An isoleucine in the C-terminal loop of the VRR-NUC domain-containing protein from Treponema primitia lay where the two chains of an antibody Fv met, touched by both. The rest of the site comprised the neighboring loop residues and an adjoining helical surface. Every structure and binding effect described here was computed, and none was measured.

The target sequence was: MSNTPESKVLRACLKFLEDMGFYAWRNGVGAIQIRPGQFYRFGKPGSSDILGVLPGGKVLAVECKADKGRLSDIQKEFLKAVESLGGVVVVARSTKDIEKILCERGYLKTGILNFGE

The starting Fv was: VH: EVQLQESGPSLVKPSQTLSLTCSVTGDSITSDSWSWIRKFPGNKLEYMGYIDKSGSTYYHPSLKSRISITRDTSKNQHYLQLSSVTTEDTATYYCANKSGEYWGEGTLVTVSA VL: DIVLTQSPATLSVTPGDSVSLSCRASQSVNQYLHWYQQKSHESPRLLIKYAKVLVSGIPSRFSGSGSGTDFTLSINSVETEDFGMYFCQQIDSLPPTFGGGTKLEIK

Modelled complex:
């Protein structure tokens, strides 16, 4: 539905993860109006656009950005927290960014060899 | 834009060492891993080996006793040496990055007396 | 070594036809199968990685499917620039291996 550059990155990254068989989903953060003057807030502010679980139970957090998009402080804080607890984090401007980190961490093969690299 | 170009002799005599250079422009060779692949007459492709970002190598088991892949980061080049060649080593030799996204033009090497 | 068997060896088609090229592995390679195109006197060009992921800059008429042992490259409405050789490559197990290729030619 949305056609912003950032939403296009999000859809491409999620499709890539699903096509590769990773357990990942779009993470929603926002608010909906329940009645006049009252809102239900959902999701953790600053949490990444895509969340998942990698083999071994590691959290995957993907923050999707358009080419020139910048991280907010609360987004940086979320990624830092996930990483400090042993999760895998990435700021993705394309699917190449996700592919690179997953290959570096041994969750994907690229070219010849991924494990032991 | 990353570009790769193979260079070296097109004719090598049996028992000699085949030596090829892959020159890379548009990126540093320390930012990727680099492979050598060859294509025999009859369209059979063989993966020969790679050199990774740290300088560590992998070689196809059938070539392990005769192959060497090295690099010179100051020249942004990587090299293939294949010793004790026979006519069965006649092929087009390609360099490529690890993912297969960038390939050189290829160079035909004929091994003949 | 994992053997990749491509079929058919040759496909003769008219521009505008839709085609499917098969690659079968001797054992499961999961999703770790790539597709390359190679035209006469050119180097291989990566089209599809991980069985299904279209490489940036490749026309959307190309698509890949399959996992495990049976893989398909599909071209929807072949264009004159598509004629040439197509190779599959597995990267699941060392050594990486290639299929024998399918020649796509004009009829």
């Amino acid at each position: 539905m949305s056609n912003t550059p950032e939403s296009k990155v999000l859809r491409a990254c999620l499709k890539f993860l699903e096509d590769m068989g990773f357990y990942a989903w779009r993470n929603g953060v926002g608010a909906i109006q329940i009645r006049p003057g009252q809102f239900y807030r959902f999701g953790k502010p600053g949490s990444s656009d895509i969340l998942g679980v990698l083999p071994g139970g590691k959290v995957l957090a993907v923050e999707c950005k358009a080419d020139k998009g910048r991280l907010s402080d609360i987004q940086k804080e979320f990624l830092k927290a996930v990483e400090s607890l042993g999760g895998v984090v990435v700021v993705a401007r394309s699917t190449k960014d996700i592919e690179k980190i997953l290959c570096e961490r041994g969750y994907l093969k690229t070219g010849i060899l991924n494990f032991g690299e | 834009e990353v570009q790769l170009q193979e260079s070296g002799p097109s004719l090598v005599k049996p028992s000699q060492t085949l030596s090829l250079t892959c020159s890379v422009t548009g990126d540093s060779i320390t930012s990727d891993s680099w492979s050598w692949i060859r294509k025999f007459p009859g369209n059979k492709l063989e993966y020969m080996g790679y050199i990774d970002k740290s300088g560590s190598t992998y070689y196809h088991p059938s070539l392990k006793s005769r192959i060497s892949i090295t690099r010179d980061t100051s020249k942004n080049q990587h090299y293939l040496q294949l010793s004790s060649v026979t006519t069965e080593d006649t092929a087009t030799y390609y360099c490529a990055n690890k993912s297969g996204e960038y390939w050189g033009e290829g160079t035909l090497v004929t091994v003949s007396a | 070594d994992i053997v990749l068997t491509q079929s058919p060896a040759t496909l003769s088609v008219t521009p505008g036809d839709s085609v499917s090229l098969s690659c079968r592995a001797s054992q499961s390679v999961n999703q770790y199968l790539h597709w390359y195109q190679q035209k006469s006197h050119e180097s291989p060009r990566l089209l599809i990685k991980y069985a299904k992921v279209l490489v940036s800059g490749i026309p959307s008429r190309f698509s890949g499917s399959g996992s495990g042992t049976d893989f398909t490259l599909s071209i929807n409405s072949v264009e004159t620039e598509d004629f040439g050789m197509y190779f599959c490559q597995q990267i699941d197990s060392l050594p990486p291996t290639f299929g024998g290729g399918t020649k796509l030619e004009i009829k």

Residues are numbered sequentially along each chain, without an antibody numbering scheme. Antibody residues are labeled heavy-chain or light-chain, and the other residues belong to the target.

At the start, heavy-chain Y47 and Y50 and light-chain L94 and P96 surrounded that isoleucine, I112. Heavy-chain K98 lay against T110 and L113, light-chain D92 formed a salt bridge with K109, and light-chain Y50 reached the helical residues F16, M20 and E99. Each mutant was made from, and compared with, the best design so far, called the parent.

## Mutant 1

Heavy-chain K98Y with light-chain I91E was predicted to be deleterious. In the parent, these CDR-H3 and CDR-L3 residues had covered T110, G111 and L113. The mutant could not be placed reliably on the target, so its contacts were unknown. A bulky ring or a buried charge might have disturbed the fit, but the two edits could not be separated.

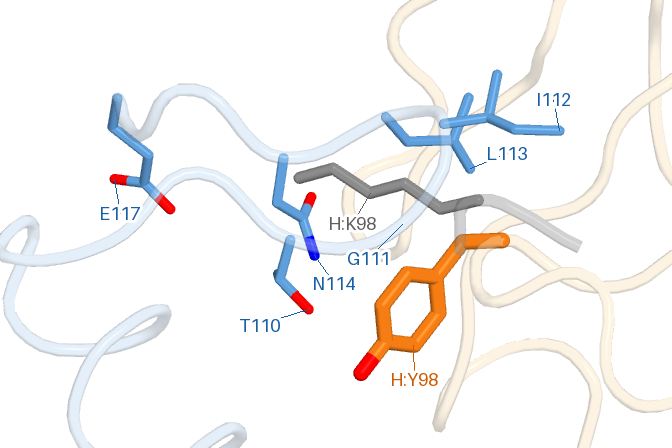
Heavy-chain K98Y near target T110 and L113, with the old side chain in gray, the new one in orange and target residues in blue. Each close-up shows one of several predicted models, with close polar atoms joined by dashes; the text goes by what most predictions agree on, which may be fewer bonds.

## Mutant 2

Predicted affinity was lower for heavy-chain S35Y with light-chain Y50L and P96I. Heavy-chain S35 and light-chain P96 had both bordered I112, while light-chain Y50 had hydrogen-bonded to E99 and the K109 backbone. Again no dependable complex emerged. Larger side chains might have crowded I112, although no single edit could be blamed. The starting design remained the parent.

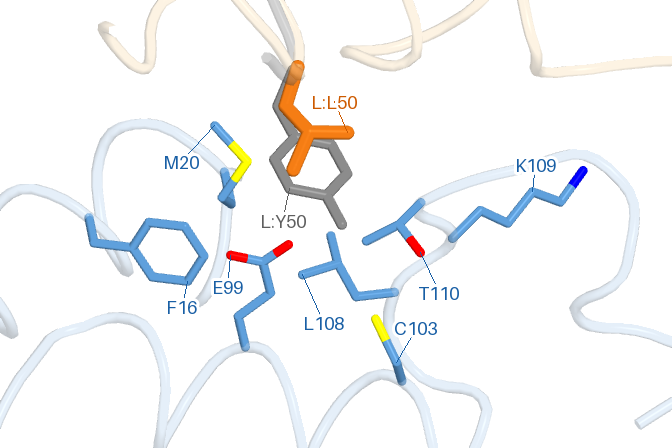
Light-chain Y50L among target F16, M20, E99, L108 and K109.

## Mutant 3

Heavy-chain K98G and S99D, combined with light-chain D92N, were predicted to be neutral. The glycine gave up the lysine's side-chain packing but formed a backbone hydrogen bond with I112. Heavy-chain D99 came close to the like-charged E99, and light-chain N92 kept the backbone bond to K109 without the salt bridge. Gains and losses may have canceled, and the edits were not kept.

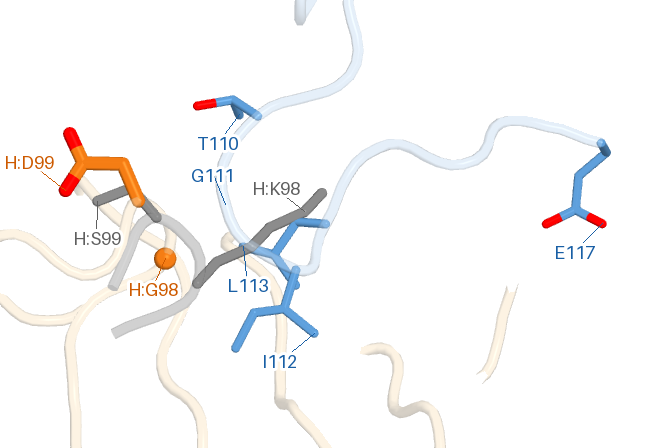
Heavy-chain K98G and S99D beside the target loop from T110 to L113.

## Mutant 4

Heavy-chain K98N with light-chain Y50L and S93E was computed to be strongly favorable. Heavy-chain N98 rested against G111 and L113 and hydrogen-bonded to the backbone of I112 and L113. A short amide suits an exposed loop backbone because it can both donate and accept hydrogen bonds. Light-chain L50, in CDR-L2, surrendered the tyrosine's polar bonds and settled against the nonpolar M20 and L108. Light-chain E93 only grazed I112.

Light-chain H34 and I91 also gained bonds to T110 and K109, respectively, while salt bridges to K96 and K109 disappeared. Closer pairing with the loop backbone seemed to outweigh the lost charge pairs, though credit belonged to the edits as a group. This mutant became the parent.

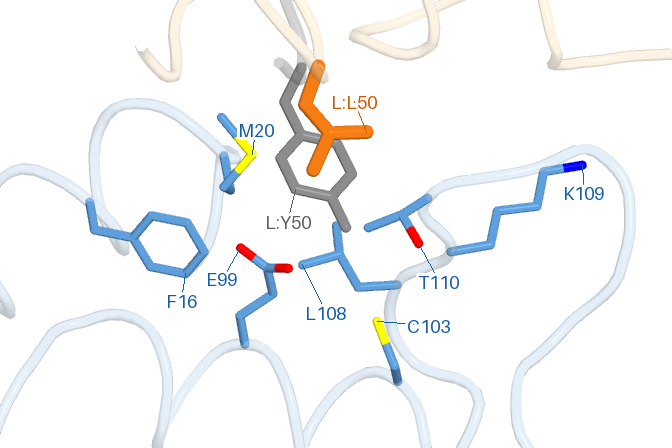
Light-chain Y50L near target F16, M20, L108 and K109.

## Mutant 5

Heavy-chain D52S and light-chain D92K together were expected to help. Light-chain K92 retained the backbone bond to K109, an interaction that needs no particular side chain. Heavy-chain S52, in CDR-H2, made only slight contact with L113 and E117, but heavy-chain S33 and K53 now hydrogen-bonded to the backbone of E117. Removing an aspartate plausibly allowed this acidic terminal residue to approach, although that edit was not tested alone. Both edits were carried forward.

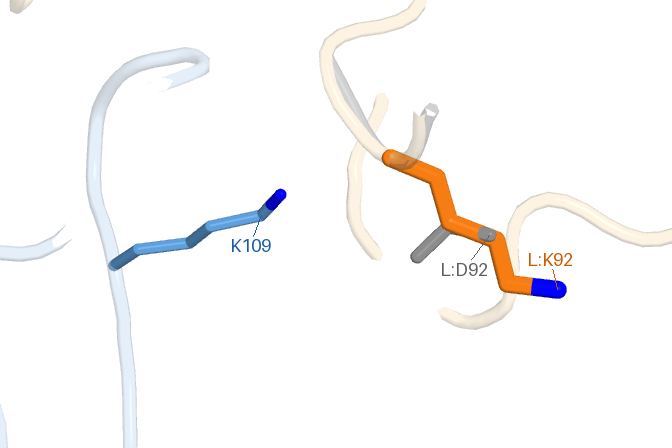
Light-chain D92K beside target K109.

## Mutant 6

With light-chain Q31F, I91S and K92N, the Fv was much less likely to bind, by the model. The phenylalanine traded a bond to the M20 backbone for contact with M20 and L108, and the asparagine added a bond to K109. The serine, however, left the isoleucine's place along K109 to G111 and lay near I112 and F115. The Fv shifted, and heavy-chain Y50 lost I112 and L113. The new contacts apparently did not compensate for the displaced loop, and the parent was retained.

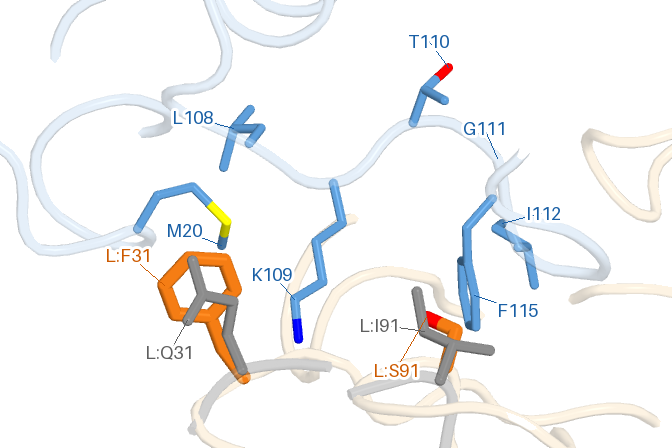
Light-chain I91S and Q31F with target M20, L108 to I112 and F115.

## Mutant 7

Light-chain I91A alone was predicted to be strongly deleterious. The isoleucine had supported K109, T110 and G111 and made a backbone bond to K109, whereas alanine only brushed the loop. The Fv shifted again, separating heavy-chain Y50 from I112. Since glycine has no side chain, the binder probably had to supply the nonpolar bulk beside G111, an inference also consistent with the serine and glutamate mutants.

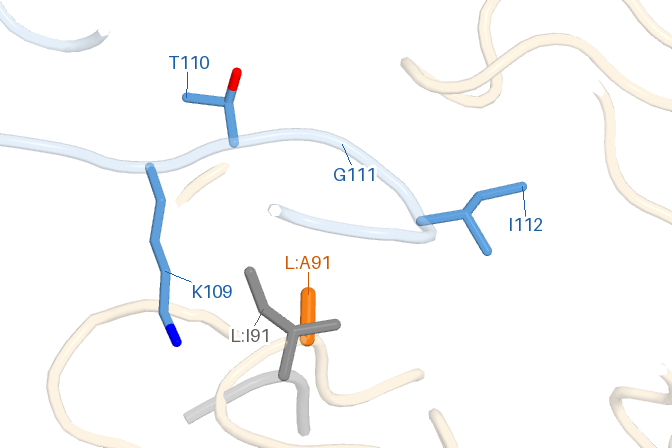
Light-chain I91A against target K109, T110, G111 and I112.

## Mutant 8

Predicted affinity fell sharply with heavy-chain Y50R and light-chain L50I. The arginine kept contact with L113 and bonded to the F115 backbone, but no longer covered I112 as the ring had. The isoleucine retained M20 and L108 and added T110. Heavy-chain S33 and K53 lost their bonds to the target's tail. Replacing an aromatic face with a charged side chain was a plausible cause, but an effect of the isoleucine's different branching could not be excluded. Neither edit was kept.

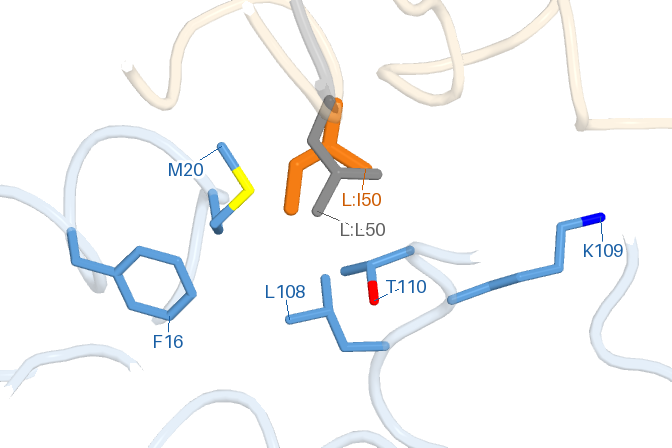
Light-chain L50I near target M20, L108 and T110.

## Mutant 9

On its own, heavy-chain S99D was computed to make little difference. Serine and aspartate both lay against T110, with no other change in contacts. This CDR-H3 position appeared to tolerate either small polar residue, and the parent kept its serine.

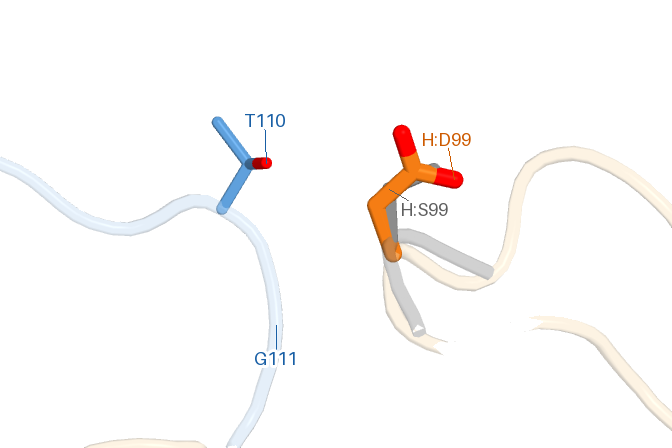
Heavy-chain S99D beside target T110 and G111.

## Mutant 10

Heavy-chain S33G, Y50F and K53R left predicted affinity about the same. Phenylalanine covered I112 and L113 as tyrosine had, suggesting that the ring mattered more than its hydroxyl. Glycine lost the serine's bond to E117. Arginine lost the lysine's bond to F115, but kept the backbone pairing with E117 and lay along G116. The tail evidently could be held in more than one way, and the parent was unchanged.

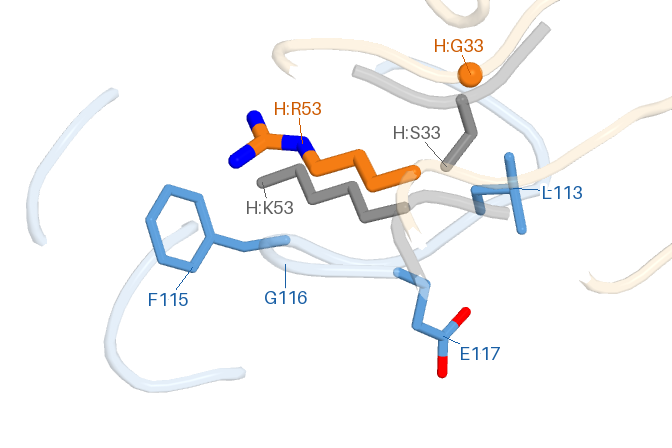
Heavy-chain K53R and S33G near target L113, F115, G116 and E117.

## Mutant 11

The combination of heavy-chain S52T and N98H with light-chain P96M was computed to be highly unfavorable. Each edit enlarged a residue bordering I112 or L113, and one removed the amide that had bonded to their backbone. Crowding or lost hydrogen bonds could have been responsible, but the modeled complex was too uncertain to show which.

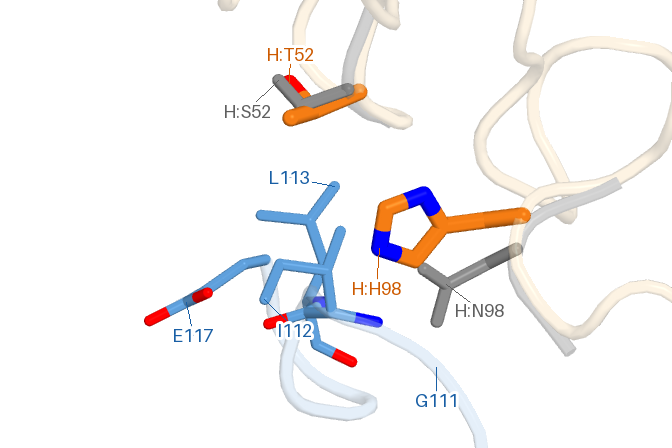
Heavy-chain N98H and S52T, laid onto the parent's pose, near target G111, I112, L113 and E117.

## Mutant 12

Heavy-chain S52F with N98T was expected to hurt considerably. A large ring replaced the serine near L113 and E117, and a shorter, branched residue replaced the asparagine. Threonine may have been unable to reproduce the amide's bonds, but with no trustworthy placement of the mutant this remained conjecture. The parent stayed in place.

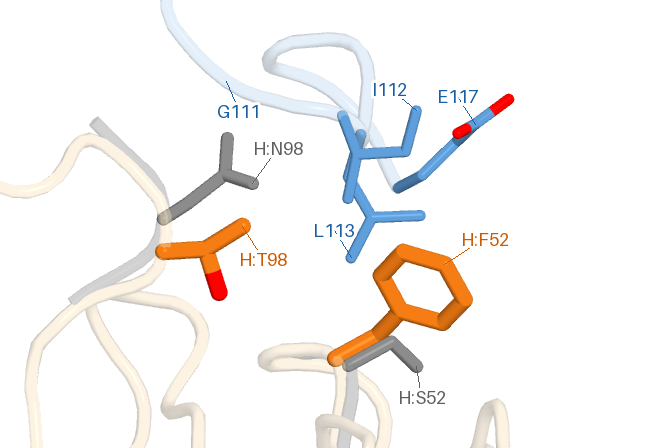
Heavy-chain N98T and S52F, superimposed on the parent's pose, with target G111, I112, L113 and E117.

## Mutant 13

By the model, heavy-chain S33Q and N98G with light-chain L50Y made binding far less likely. The restored tyrosine recovered its bonds to E99 and K109, and the glutamine reached I112 and L113. Glycine, however, lost the asparagine's hold on the loop backbone. The Fv moved, and heavy-chain K53 released F115 and E117. A richer set of contacts at the helices thus did not rescue a mutant whose grip on the loop had changed, and it was set aside.

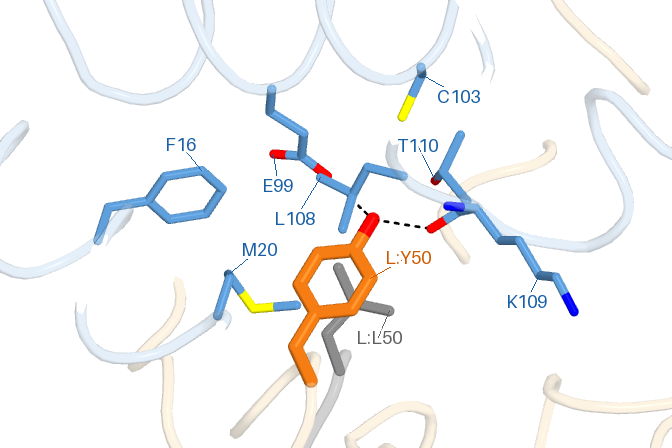
Light-chain L50Y among target F16, M20, E99, L108 and K109.

## Mutant 14

The single edit light-chain L50S gave a much lower predicted affinity. Serine still touched M20 and gained a hydrogen bond to the K109 backbone, but it lost L108. Farther away, heavy-chain S33 and K53 lost their bonds to E117. Both serine and tyrosine had offered a bond to K109 here, yet leucine's nonpolar fit between M20 and L108 seemed the more useful feature, and leucine was retained.

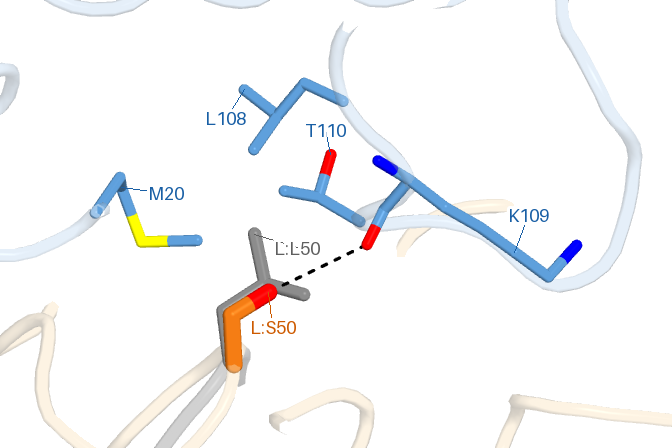
Light-chain L50S near target M20, L108, K109 and T110.

## Mutant 15

Light-chain Q31I was predicted to be beneficial. In CDR-L1, the glutamine's hydrogen bond to the M20 backbone gave way to nonpolar contact with that methionine. An exposed hydrogen bond competes with water and often contributes little, so covering M20 was probably the better exchange. Phenylalanine had also reached M20, but its accompanying edits had obscured its effect. This mutant became the parent.

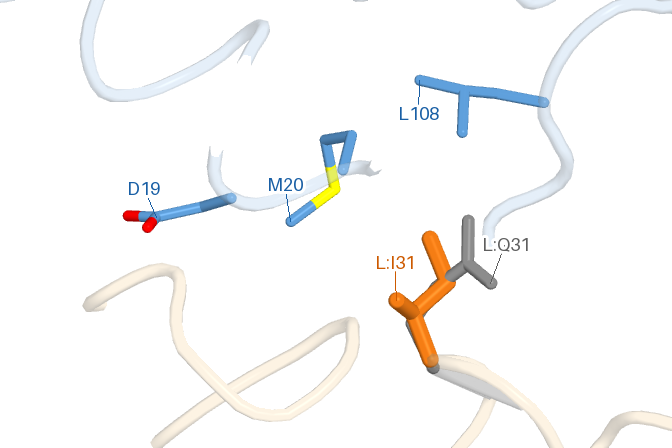
Light-chain Q31I near target D19, M20 and L108.

## Mutant 16

Reverting heavy-chain N98K was computed to be strongly unfavorable. Lysine still lay against G111 and L113 but did not form the hydrogen bonds to the I112 and L113 backbone. Heavy-chain K53 also lost its bonds to the tail, and heavy-chain S99 lost T110. This isolated edit showed that the asparagine mattered in the model, probably through its amide, in keeping with the poorer mutants carrying histidine, threonine or glycine in its place.

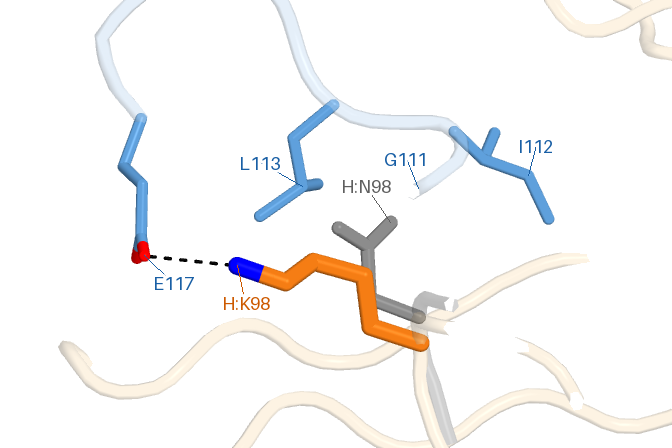
Heavy-chain N98K beside target G111, I112, L113 and E117.

## What the target wanted

The best design was mutant 15, which carried heavy-chain D52S and K98N and light-chain Q31I, Y50L, D92K and S93E. Its predicted affinity was far higher than that of the starting Fv, and its interface was modeled with confidence.

Its sequence was: VH: EVQLQESGPSLVKPSQTLSLTCSVTGDSITSDSWSWIRKFPGNKLEYMGYISKSGSTYYHPSLKSRISITRDTSKNQHYLQLSSVTTEDTATYYCANNSGEYWGEGTLVTVSA VL: DIVLTQSPATLSVTPGDSVSLSCRASQSVNIYLHWYQQKSHESPRLLIKLAKVLVSGIPSRFSGSGSGTDFTLSINSVETEDFGMYFCQQIKELPPTFGGGTKLEIK

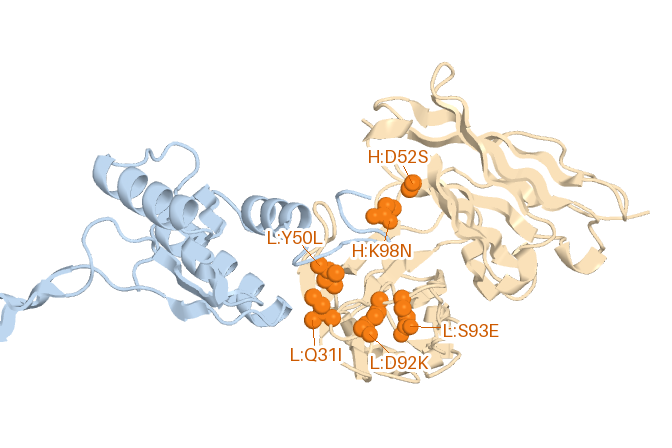
The final complex, with the target in pale blue, the Fv in pale orange and side chains that differ from the start as orange spheres.

The predictions favored a binder that held the loop from K109 to L113 by both its backbone and its nonpolar surface. This called for asparagine at heavy-chain 98, isoleucine's bulk at light-chain 91 and, on less direct evidence, an aromatic ring at heavy-chain 50, with light-chain L94 and P96 completing the seat for I112. At the helical surface, the model preferred aliphatic residues at light-chain 31 and 50 against M20, flanked by salt bridges from light-chain K49 to E99 and light-chain K52 to D19. A small, uncharged residue at heavy-chain 52 accompanied capture of E117, while heavy-chain 99 accepted serine or aspartate.

The predictions argued against shrinking light-chain 91 or 50, replacing heavy-chain N98 and, more tentatively, crowding I112 and L113 with larger side chains. Added hydrogen bonds or salt bridges did not make up for a loosened hold on the loop.